Mutational analysis of an antibody Fv modelled against a putative hypoxanthine phosphoribosyltransferase

The starting design was an antibody Fv that sat across the strands and adjoining loops of a putative hypoxanthine phosphoribosyltransferase from Methanosarcinales. All structures and outcomes were computed predictions, untested by experiment.

Target: MRQESLVTKYDYDFENDSIFFYGSNKKYRSSIDLDGIILDIGEDDQIMAIEILDASNRFNLAKEDLRNIKYFEARIEVSEENIRLTMKMSVNKRNKLVDKGLDALGLNSINLPISTQGIELNC

Starting design: VH: EVQLVQSGAEVKKPGESLKISCKGSGYRGIVAYYGWVRQMPGKGLEWMGYIHLYNSKTRYSEKFKVQVTISADKSISTAYLQWSSLKASDTAMYYCARFGRFPPYDEDYDVWGQGTLVTVSS VL: DIVMTQTPLSLSVTPGQPASISCRSSQSLLDDNGYEKLHWYLQKPGQSPQLLIYEASNRASGVPDRFSGSGSGTDFTLKISRVEAEDVGVYYCMQQVRTPYTFGQGTKVEIK

Folding the sequences together gives this model.
Amino acid sequence: MRQESLVTKYDYDFENDSIFFYGSNKKYRSSIDLDGIILDIGEDDQIMAIEILDASNRFNLAKEDLRNIKYFEARIEVSEENIRLTMKMSVNKRNKLVDKGLDALGLNSINLPISTQGIELNC
Amino acid sequence: EVQLVQSGAEVKKPGESLKISCKGSGYRGIVAYYGWVRQMPGKGLEWMGYIHLYNSKTRYSEKFKVQVTISADKSISTAYLQWSSLKASDTAMYYCARFGRFPPYDEDYDVWGQGTLVTVSS
Amino acid sequence: DIVMTQTPLSLSVTPGQPASISCRSSQSLLDDNGYEKLHWYLQKPGQSPQLLIYEASNRASGVPDRFSGSGSGTDFTLKISRVEAEDVGVYYCMQQVRTPYTFGQGTKVEIK
């Protein structure tokens, strides 16, 4: 039941410790705040970008590790009341892949249609 | 459409306090960096600092760090620039600018306010 | 701080002729993500600055194609292929690779 939303790039702001996964061709509509994980929604009600604030603390990684992201995936499950976000990320640390996961839950504050969406990026 | 609207021109005397504002609307206001830029009469542009509207984290140019306070109220998408005691040398045009990421979505590039002229004289 | 040096500081151009402005930085403006964090702004008389070129070579929305940017590392150029009366003002380069962000001194472009 998963649709791939294509993000093509990421940006790690080392000074401010935020990761931004982006590069969708969608036209921006609005954002949803899941307690510091920001979902950007396109005009087609699909996820077009994800920004993760305070990223090193959330993933329990050093900031330097976030310069070496090799894989990211996210599953976004929209119900009538809630949005559930499940993320996996791999970084290259000392020539080994280290896997980290992060979950978020928040309100479906803009009444997105019920759906399941996936985002995947290989770096 | 993204817009930044600044508070009106101010005429002040040395020693007075002042707080000017920059209200944003449109795209991603809550996660933008709101910066302040000074332009002294007949001079170039000087970056003063910025604030991240969502978490209120600030960064200052060292030159301005003790001279001004940058703050924000994310509930109304507004950033502020504040002096506790103005000097005549603070006479300048003050711009706010909202920084986006590059390459951004449509219309998420830097947007500049119209400027606030601050005149400080005896 | 990264020092940004523009040349020339003033430029007087016959209408329809090309113009070129140089911006040199004291450090590389290439960020960890592979982007050149050099931007060009135009401040027309009596107006706020407006973005022309972002990340060295990309025109901002609505900017005519007579404006182009190039360069990498520490050396950057803004070119105007045919200067028009509406292009008068002060042009600034700015780096966004490291706080404090810094501007060049500005290049005033006039029609002669």
């Amino acid at each position: 039941m998963r649709q791939e939303s294509l993000v093509t790039k990421y940006d790690y702001d080392f000074e401010n410790d935020s990761i931004f996964f982006y590069g969708s061709n969608k036209k921006y509509r609005s954002s949803i705040d899941l307690d510091g994980i920001i979902l950007d929604i396109g005009e087609d009600d699909q996820i077009m970008a994800i920004e993760i604030l305070d990223a090193s603390n959330r993933f329990n990684l050093a900031k330097e590790d976030l310069r070496n992201i090799k894989y990211f995936e996210a599953r976004i499950e929209v119900s009538e009341e809630n949005i559930r976000l499940t993320m996996k990320m791999s970084v290259n640390k000392r020539n080994k892949l280290v896997d980290k996961g992060l979950d978020a839950l928040g309100l479906n504050s803009i009444n997105l249609p019920i759906s399941t969406q996936g985002i995947e990026l290989n770096c | 459409e993204v817009q930044l609207v600044q508070s009106g021109a101010e005429v002040k005397k040395p020693g007075e306090s002042l707080k000017i504002s920059c209200k944003g609307s449109g795209y991603r206001g809550i996660v933008a960096y709101y910066g302040w830029v000074r332009q002294m009469p007949g001079k170039g542009l000087e970056w003063m600092g910025y604030i991240h509207l969502y978490n209120s984290k600030t960064r200052y140019s060292e030159k301005f760090k003790v001279q001004v306070t940058i703050s924000a109220d994310k509930s109304i998408s507004t950033a502020y620039l504040q002096w506790s005691s103005l000097k005549a040398s603070d006479t300048a045009m003050y711009y706010c600018a909202r920084f986006g990421r590059f390459p951004p979505y449509d219309e998420d590039y830097d947007v500049w306010g119209q400027g606030t002229l601050v005149t400080v004289s005896s | 701080d990264i020092v940004m040096t523009q040349t020339p500081l003033s430029l007087s151009v016959t209408p329809g002729q090309p113009a070129s402005i140089s911006c040199r930085s004291s450090q590389s403006l290439l960020d960890d993500n592979g982007y050149e964090k050099l931007h060009w702004y135009l401040q027309k008389p009596g107006q706020s600055p407006q973005l022309l070129i972002y990340e060295a070579s990309n025109r901002a929305s609505g900017v005519p194609d007579r404006f182009s940017g190039s360069g990498s590392g520490t050396d950057f150029t803004l070119k105007i292929s045919r200067v028009e009366a509406e292009d008068v003002g002060v042009y600034y380069c700015m780096q966004q690779v490291r706080t404090p962000y810094t501007f060049g001194q500005g290049t005033k472009v006039e029609i002669k």

Residues were numbered sequentially along each chain, not by an antibody scheme. The contacted surface mixed acidic and hydrophobic side chains. Heavy-chain R28 formed salt bridges with target D40 and E51, and heavy-chain R101 with target D11 and E51. Heavy-chain Y54 lay against target D33, G36 and L53, while heavy-chain Y105 covered a patch that included target F20 and M48. Both chains touched the target loop bearing E15 and N16, and CDR-L1 reached target D11, Y22 and R67. Each mutant was compared with its parent, the best design at that point.

(1) Computationally, the mutant carrying heavy-chain V31I/Y54F bound less favorably than the parent. In CDR-H1, the larger isoleucine did not keep valine's contact with target I38. In CDR-H2, phenylalanine rested on target D33 and I38 but lacked the hydroxyl that had hydrogen-bonded to D33 and the G36 backbone. The pose also shifted, and the cost could not be assigned to either mutation.

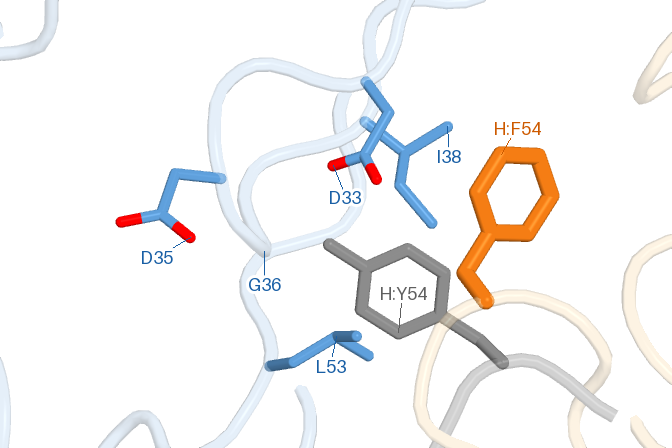
Heavy-chain Y54F, with the old side chain in gray, the new one in orange, and target D33, D35, G36, I38 and L53 in blue. Each close-up shows one of several predicted models, with close polar atoms joined by dashes; the text counts only contacts that most of the models share.

(2) Heavy-chain R28N with light-chain D32S made the Fv a looser predicted partner. The short, neutral asparagine in CDR-H1 gave up arginine's packing on target Y28 and its salt bridges to D40 and E51. In CDR-L1, serine only grazed target R67, with which aspartate had paired. Removing complementary charges from both chains probably contributed.

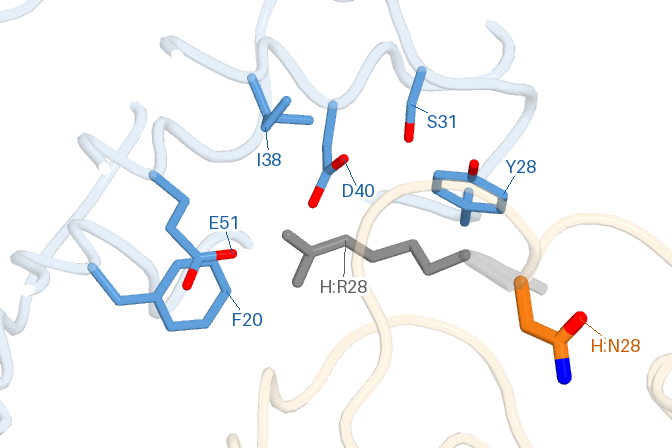
Heavy-chain R28N, shown with target Y28, D40 and E51.

(3) Heavy-chain R101L with light-chain N33V was predicted to give a much worse binder. In the parent, the CDR-H3 arginine had paired with target D11 and E51 and hydrogen-bonded to S18, while the CDR-L1 asparagine had hydrogen-bonded to target D11. Aliphatic side chains cannot make these bonds, although the mutant could not be placed reliably enough to describe its contacts.

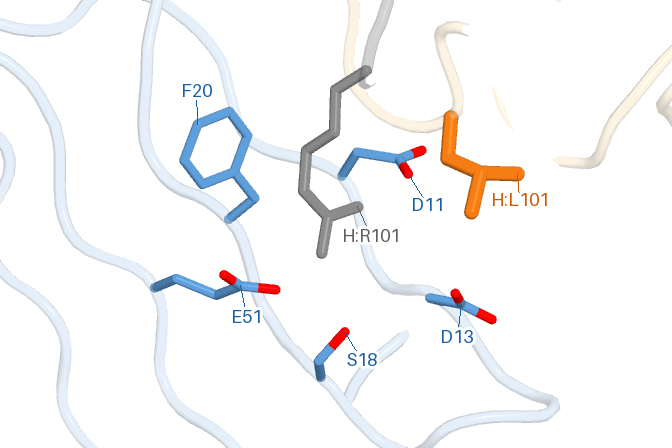
Heavy-chain R101L, shown with target D11, D13, S18 and E51.

(4) With light-chain D31I/N33G, the modelled association seemed to hold. Isoleucine removed a negative charge from beside target D11, while glycine gave up the hydrogen bond to that residue, so the effects may have cancelled. Heavy-chain R28 also lost its salt bridges as the CDR-H1 backbone gained hydrogen bonds to target Y28. The parent was retained.

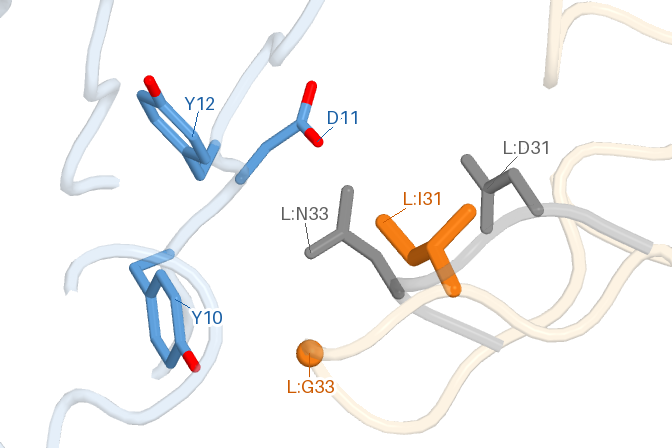
Light-chain D31I/N33G, shown with target Y10, D11 and Y12.

(5) The heavy-chain R28F/Y33A mutant performed far worse than the parent in the prediction. Neither new CDR-H1 residue made a lasting contact. Phenylalanine replaced neither the packing on target Y28 nor the salt bridges to D40 and E51, and alanine lost tyrosine's hydrogen bond and packing with target N16.

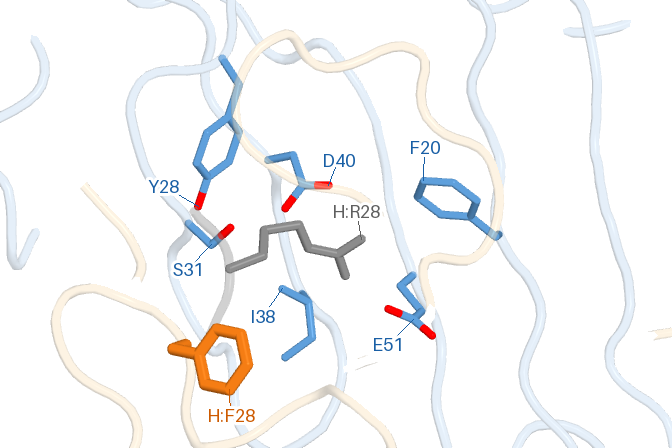
Heavy-chain R28F, shown with target F20, Y28, D40 and E51.

(6) The mutant carrying heavy-chain Y50M/Y54F was computed to bind comparably to the parent, which was kept. Both CDR-H2 positions lost their hydrogen bonds: methionine scarcely reached target N16, and phenylalanine simply packed against target D33, I38 and L53. The backbone of light-chain T99 gained a hydrogen bond to target E15, perhaps compensating. Neither hydroxyl appeared indispensable in this combination.

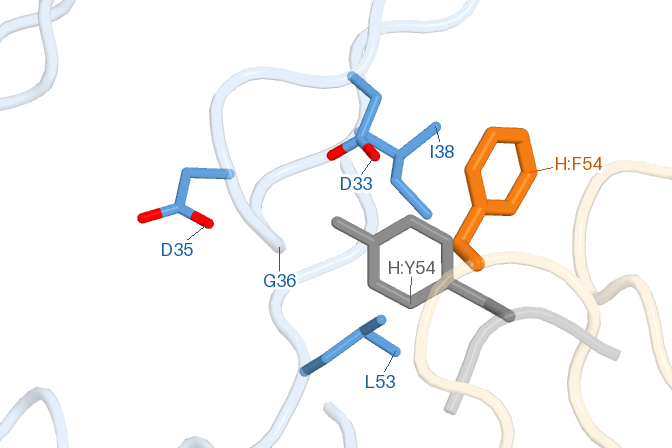
Heavy-chain Y54F, shown with target D33, I38 and L53.

(7) Introducing heavy-chain Y50A with light-chain N33L gave a far looser predicted partner. Alanine lost the hydrogen bond to target N16, and leucine touched target D11 without being able to bond to its carboxylate. Heavy-chain R28 also lost its packing. A nonpolar group against an acid and a gap left by the tyrosine ring were both plausible costs.

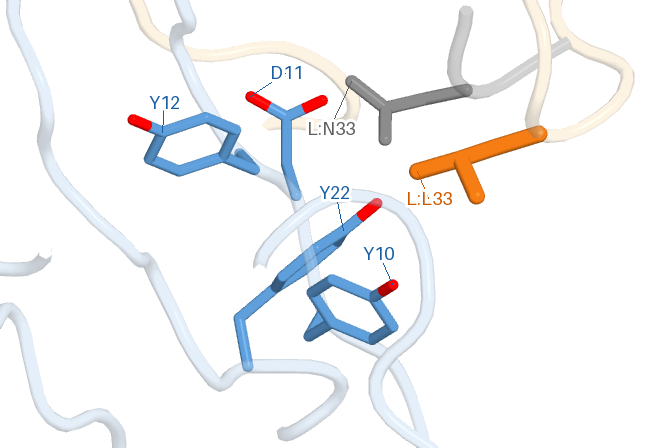
Light-chain N33L, shown with target Y10, D11, Y12 and Y22.

(8) Heavy-chain R28Q/Y54L was modelled as a much poorer binder. The pose moved, leaving glutamine against target I110 where arginine had paired with D40 and E51. Leucine still touched target D33 and L53 but could not supply tyrosine's hydrogen bonds, and heavy-chain V31 came away from target I38.

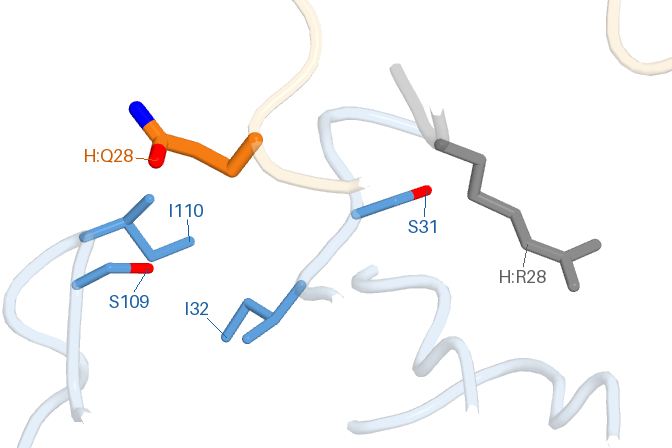
Heavy-chain R28Q, with the old binder laid onto the new pose, shown with target S31, I32, S109 and I110.

(9) With light-chain N33W/Y35W, the predicted association deteriorated sharply. The original CDR-L1 residues had hydrogen-bonded to target D11 and Y22, respectively. Two bulky indoles may have crowded these strand positions, but no dependable pose was obtained to support that explanation.

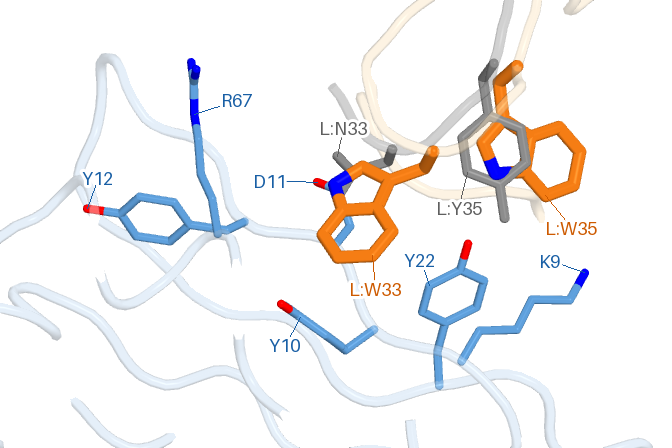
Light-chain N33W/Y35W, shown with target D11, Y12, Y22 and R67.

(10) The heavy-chain H52L/N55D mutant was predicted to perform better than the parent. Histidine had only brushed target L53, asparagine had made no stable contact, and neither CDR-H2 replacement engaged the target steadily. The backbone of light-chain T99 gained a hydrogen bond to target E15, but that had also happened in mutants 5 and 6, so the contacts did not explain the gain. This mutant became the parent.

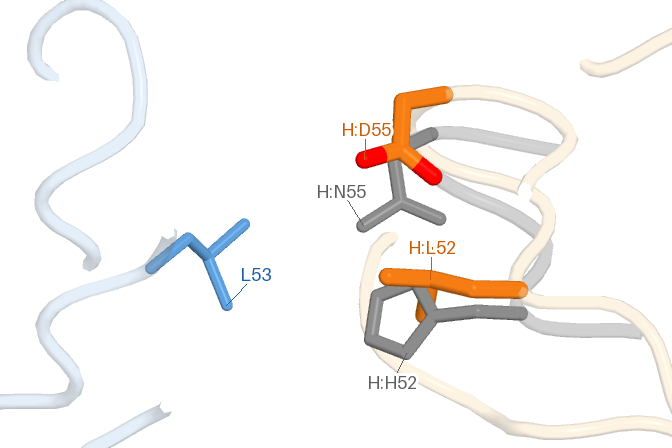
Heavy-chain H52L/N55D, shown with target L53.

(11) Computationally, the mutant carrying heavy-chain R59T and light-chain N33Y bound unfavorably relative to the new parent. The CDR-H2 arginine had lain along target E15 and hydrogen-bonded to its backbone and to N16, whereas threonine held neither residue. Tyrosine exchanged asparagine's bond to target D11 for one to the Y12 backbone and added packing on Y10, which apparently did not offset the losses.

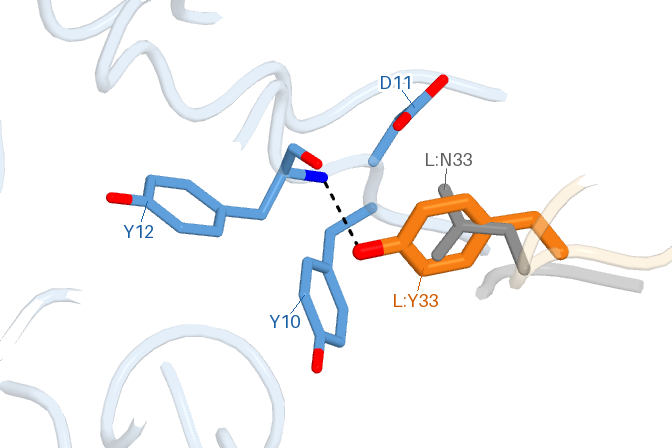
Light-chain N33Y, shown with target Y10, D11 and Y12.

(12) Heavy-chain R59D with light-chain T99N made the Fv a looser partner in the model. Aspartate removed arginine's hydrogen bonds and placed a negative charge near target E15. In CDR-L3, asparagine made only marginal contact with that same glutamate, which threonine had both packed against and hydrogen-bonded to. A poorer fit to this target loop was the likely cause.

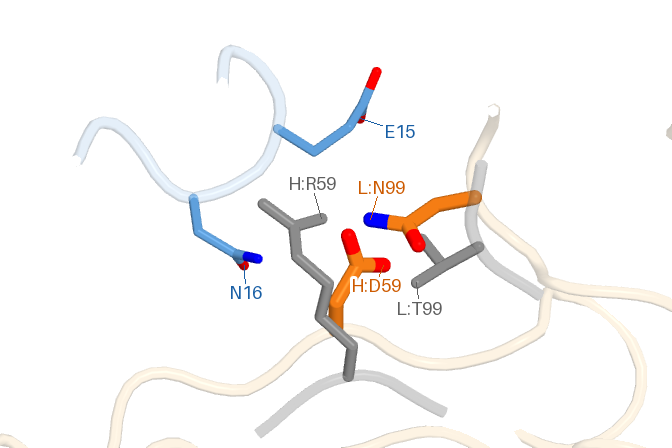
Heavy-chain R59D and light-chain T99N, shown with target E15 and N16.

(13) Light-chain D32F/T99S was predicted to be a better binder. Phenylalanine gave up aspartate's salt bridge to target R67 but packed among Y12, F14, E64 and R67, while its backbone hydrogen-bonded to R67. Serine kept only the backbone bond to target E15, which gained a hydrogen bond from heavy-chain Y50. Target D11 lost its bond to light-chain N33 but was no longer close to the like charge of light-chain D31. Burial of the new ring between target strand and helix was a plausible benefit, although neither mutation was tested alone. Both were carried forward.

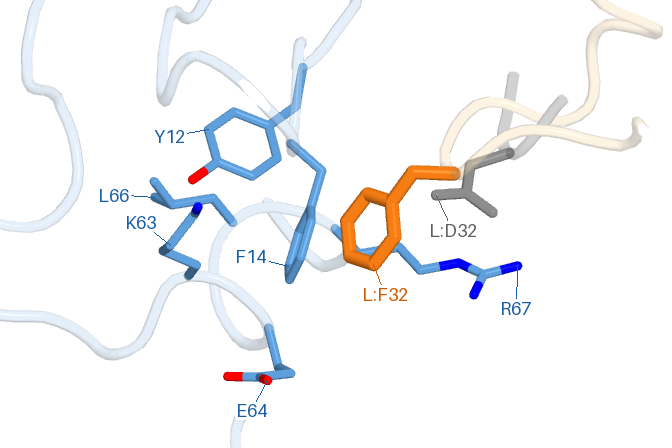
Light-chain D32F, shown with target Y12, F14, E64 and R67.

(14) The mutant combining heavy-chain P103L and light-chain Y35K performed worse than this parent in the prediction. In CDR-H3, leucine touched target F20 where proline had touched Y22. In CDR-L1, lysine kept a hydrogen bond to target Y22 and formed a salt bridge with D11, but lost tyrosine's packing there. Heavy-chain R101 switched from target D13 to D11, and heavy-chain F102 lost its packing on both, suggesting that the rearrangement outweighed the added charge pairing.

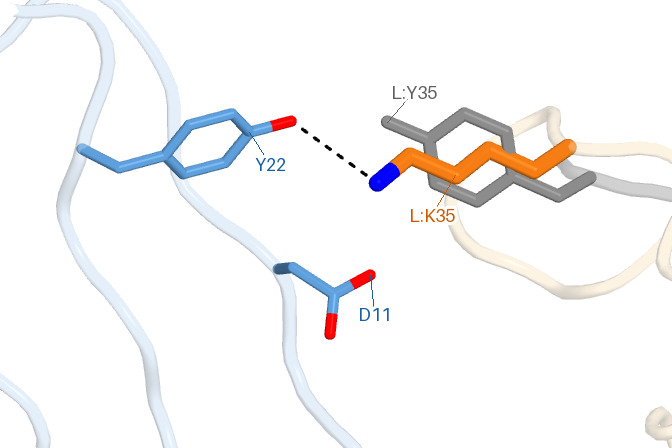
Light-chain Y35K, shown with target D11 and Y22.

(15) The mutant carrying heavy-chain Y54F and light-chain F32W was computed to bind far less favorably than the parent. Removing the tyrosine hydroxyl again eliminated the hydrogen bonds to target D33 and G36. Tryptophan reached target Y10 and bonded to the Y12 backbone but no longer covered F14 or E64, and light-chain D31 again lay near target D11. The larger ring may have fitted poorly, though its share of the loss was not isolated.

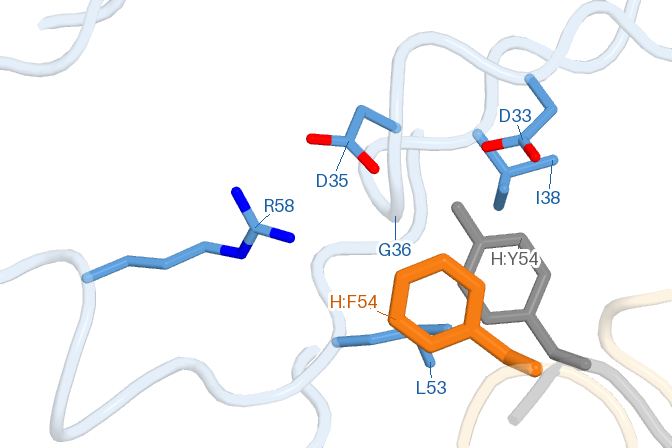
Heavy-chain Y54F, shown with target D33, D35, G36 and L53.

(16) Heavy-chain Y33I/P104S left the Fv an essentially unchanged partner in the prediction. Isoleucine in CDR-H1 retained little of tyrosine's contact with target N16, while serine in CDR-H3 settled against target Y22, which proline had not steadily touched. Added packing elsewhere, including heavy-chain V31 on target L53, may have helped balance the exchange. The mutations were not retained.

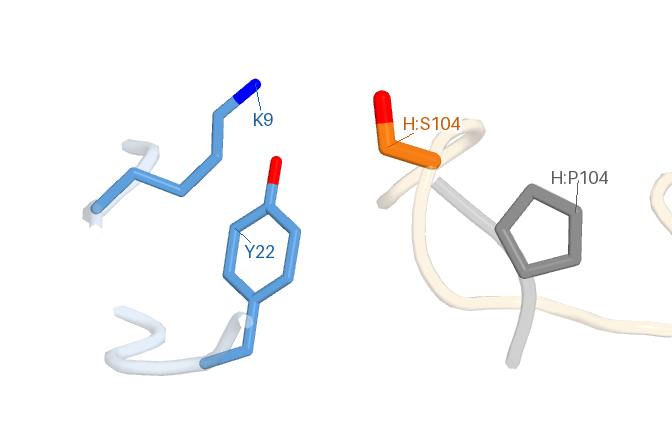
Heavy-chain P104S, with the old binder laid onto the new pose, shown with target K9 and Y22.

(17) With heavy-chain F99Y/P104S, the modelled association seemed to deteriorate. Neither aromatic residue at CDR-H3 position 99 contacted the target steadily, and serine gained a hydrogen bond to target Y22. Heavy-chain R28 lost its salt bridges as neighboring CDR-H1 residues made new contacts. Because mutant 4 had tolerated a similar exchange, the contacts gave only a partial explanation.

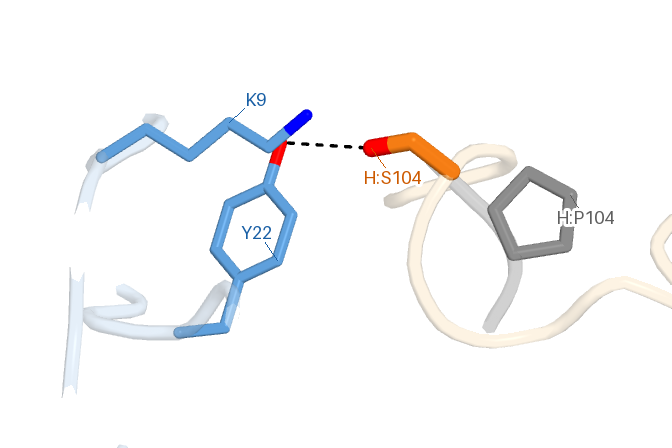
Heavy-chain P104S and target K9 and Y22, with the old binder superimposed on the new pose.

The best design overall was mutant 13, which carried heavy-chain H52L/N55D and light-chain D32F/T99S. It was predicted to bind far better than the starting design, and its interface was modelled with confidence.

Final design: VH: EVQLVQSGAEVKKPGESLKISCKGSGYRGIVAYYGWVRQMPGKGLEWMGYILLYDSKTRYSEKFKVQVTISADKSISTAYLQWSSLKASDTAMYYCARFGRFPPYDEDYDVWGQGTLVTVSS VL: DIVMTQTPLSLSVTPGQPASISCRSSQSLLDFNGYEKLHWYLQKPGQSPQLLIYEASNRASGVPDRFSGSGSGTDFTLKISRVEAEDVGVYYCMQQVRSPYTFGQGTKVEIK

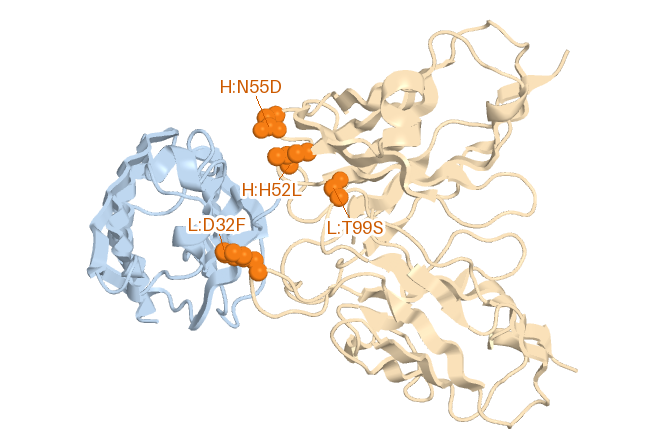
The final complex, with the target in pale blue, the binder in pale orange, and side chains that differ from the start as orange spheres.

Taken together, the predictions favored arginines facing the target's acids, surrounded by aromatic packing. Because mutations came in pairs, preferences at single positions remained inferences. In the final design, heavy-chain R28 paired with target D40 and E51, heavy-chain R101 paired with target D13 and E51, and heavy-chain R59 lay along target E15. Every mutant that replaced one of these arginines fared worse. Heavy-chain F102, P103 and Y105 covered the strand surface around target F20, Y22 and M48. Tyrosines at heavy-chain 50 and 54 and light-chain 35 combined packing with hydrogen bonds, although the heavy-chain pair tolerated Y50M/Y54F.

The favored light chain placed phenylalanine at position 32, against target Y12, F14, E64 and R67, and a small residue at position 99, with its backbone bonded to target E15. Leucine and aspartate at heavy-chain 52 and 55 were favored together for reasons the contacts did not reveal. The predictions argued against an acid at heavy-chain 59, truncation of heavy-chain Y33 or Y50 to alanine, tryptophan at the tested CDR-L1 positions, and hydrophobic or bulky replacements for light-chain N33 beside target D11.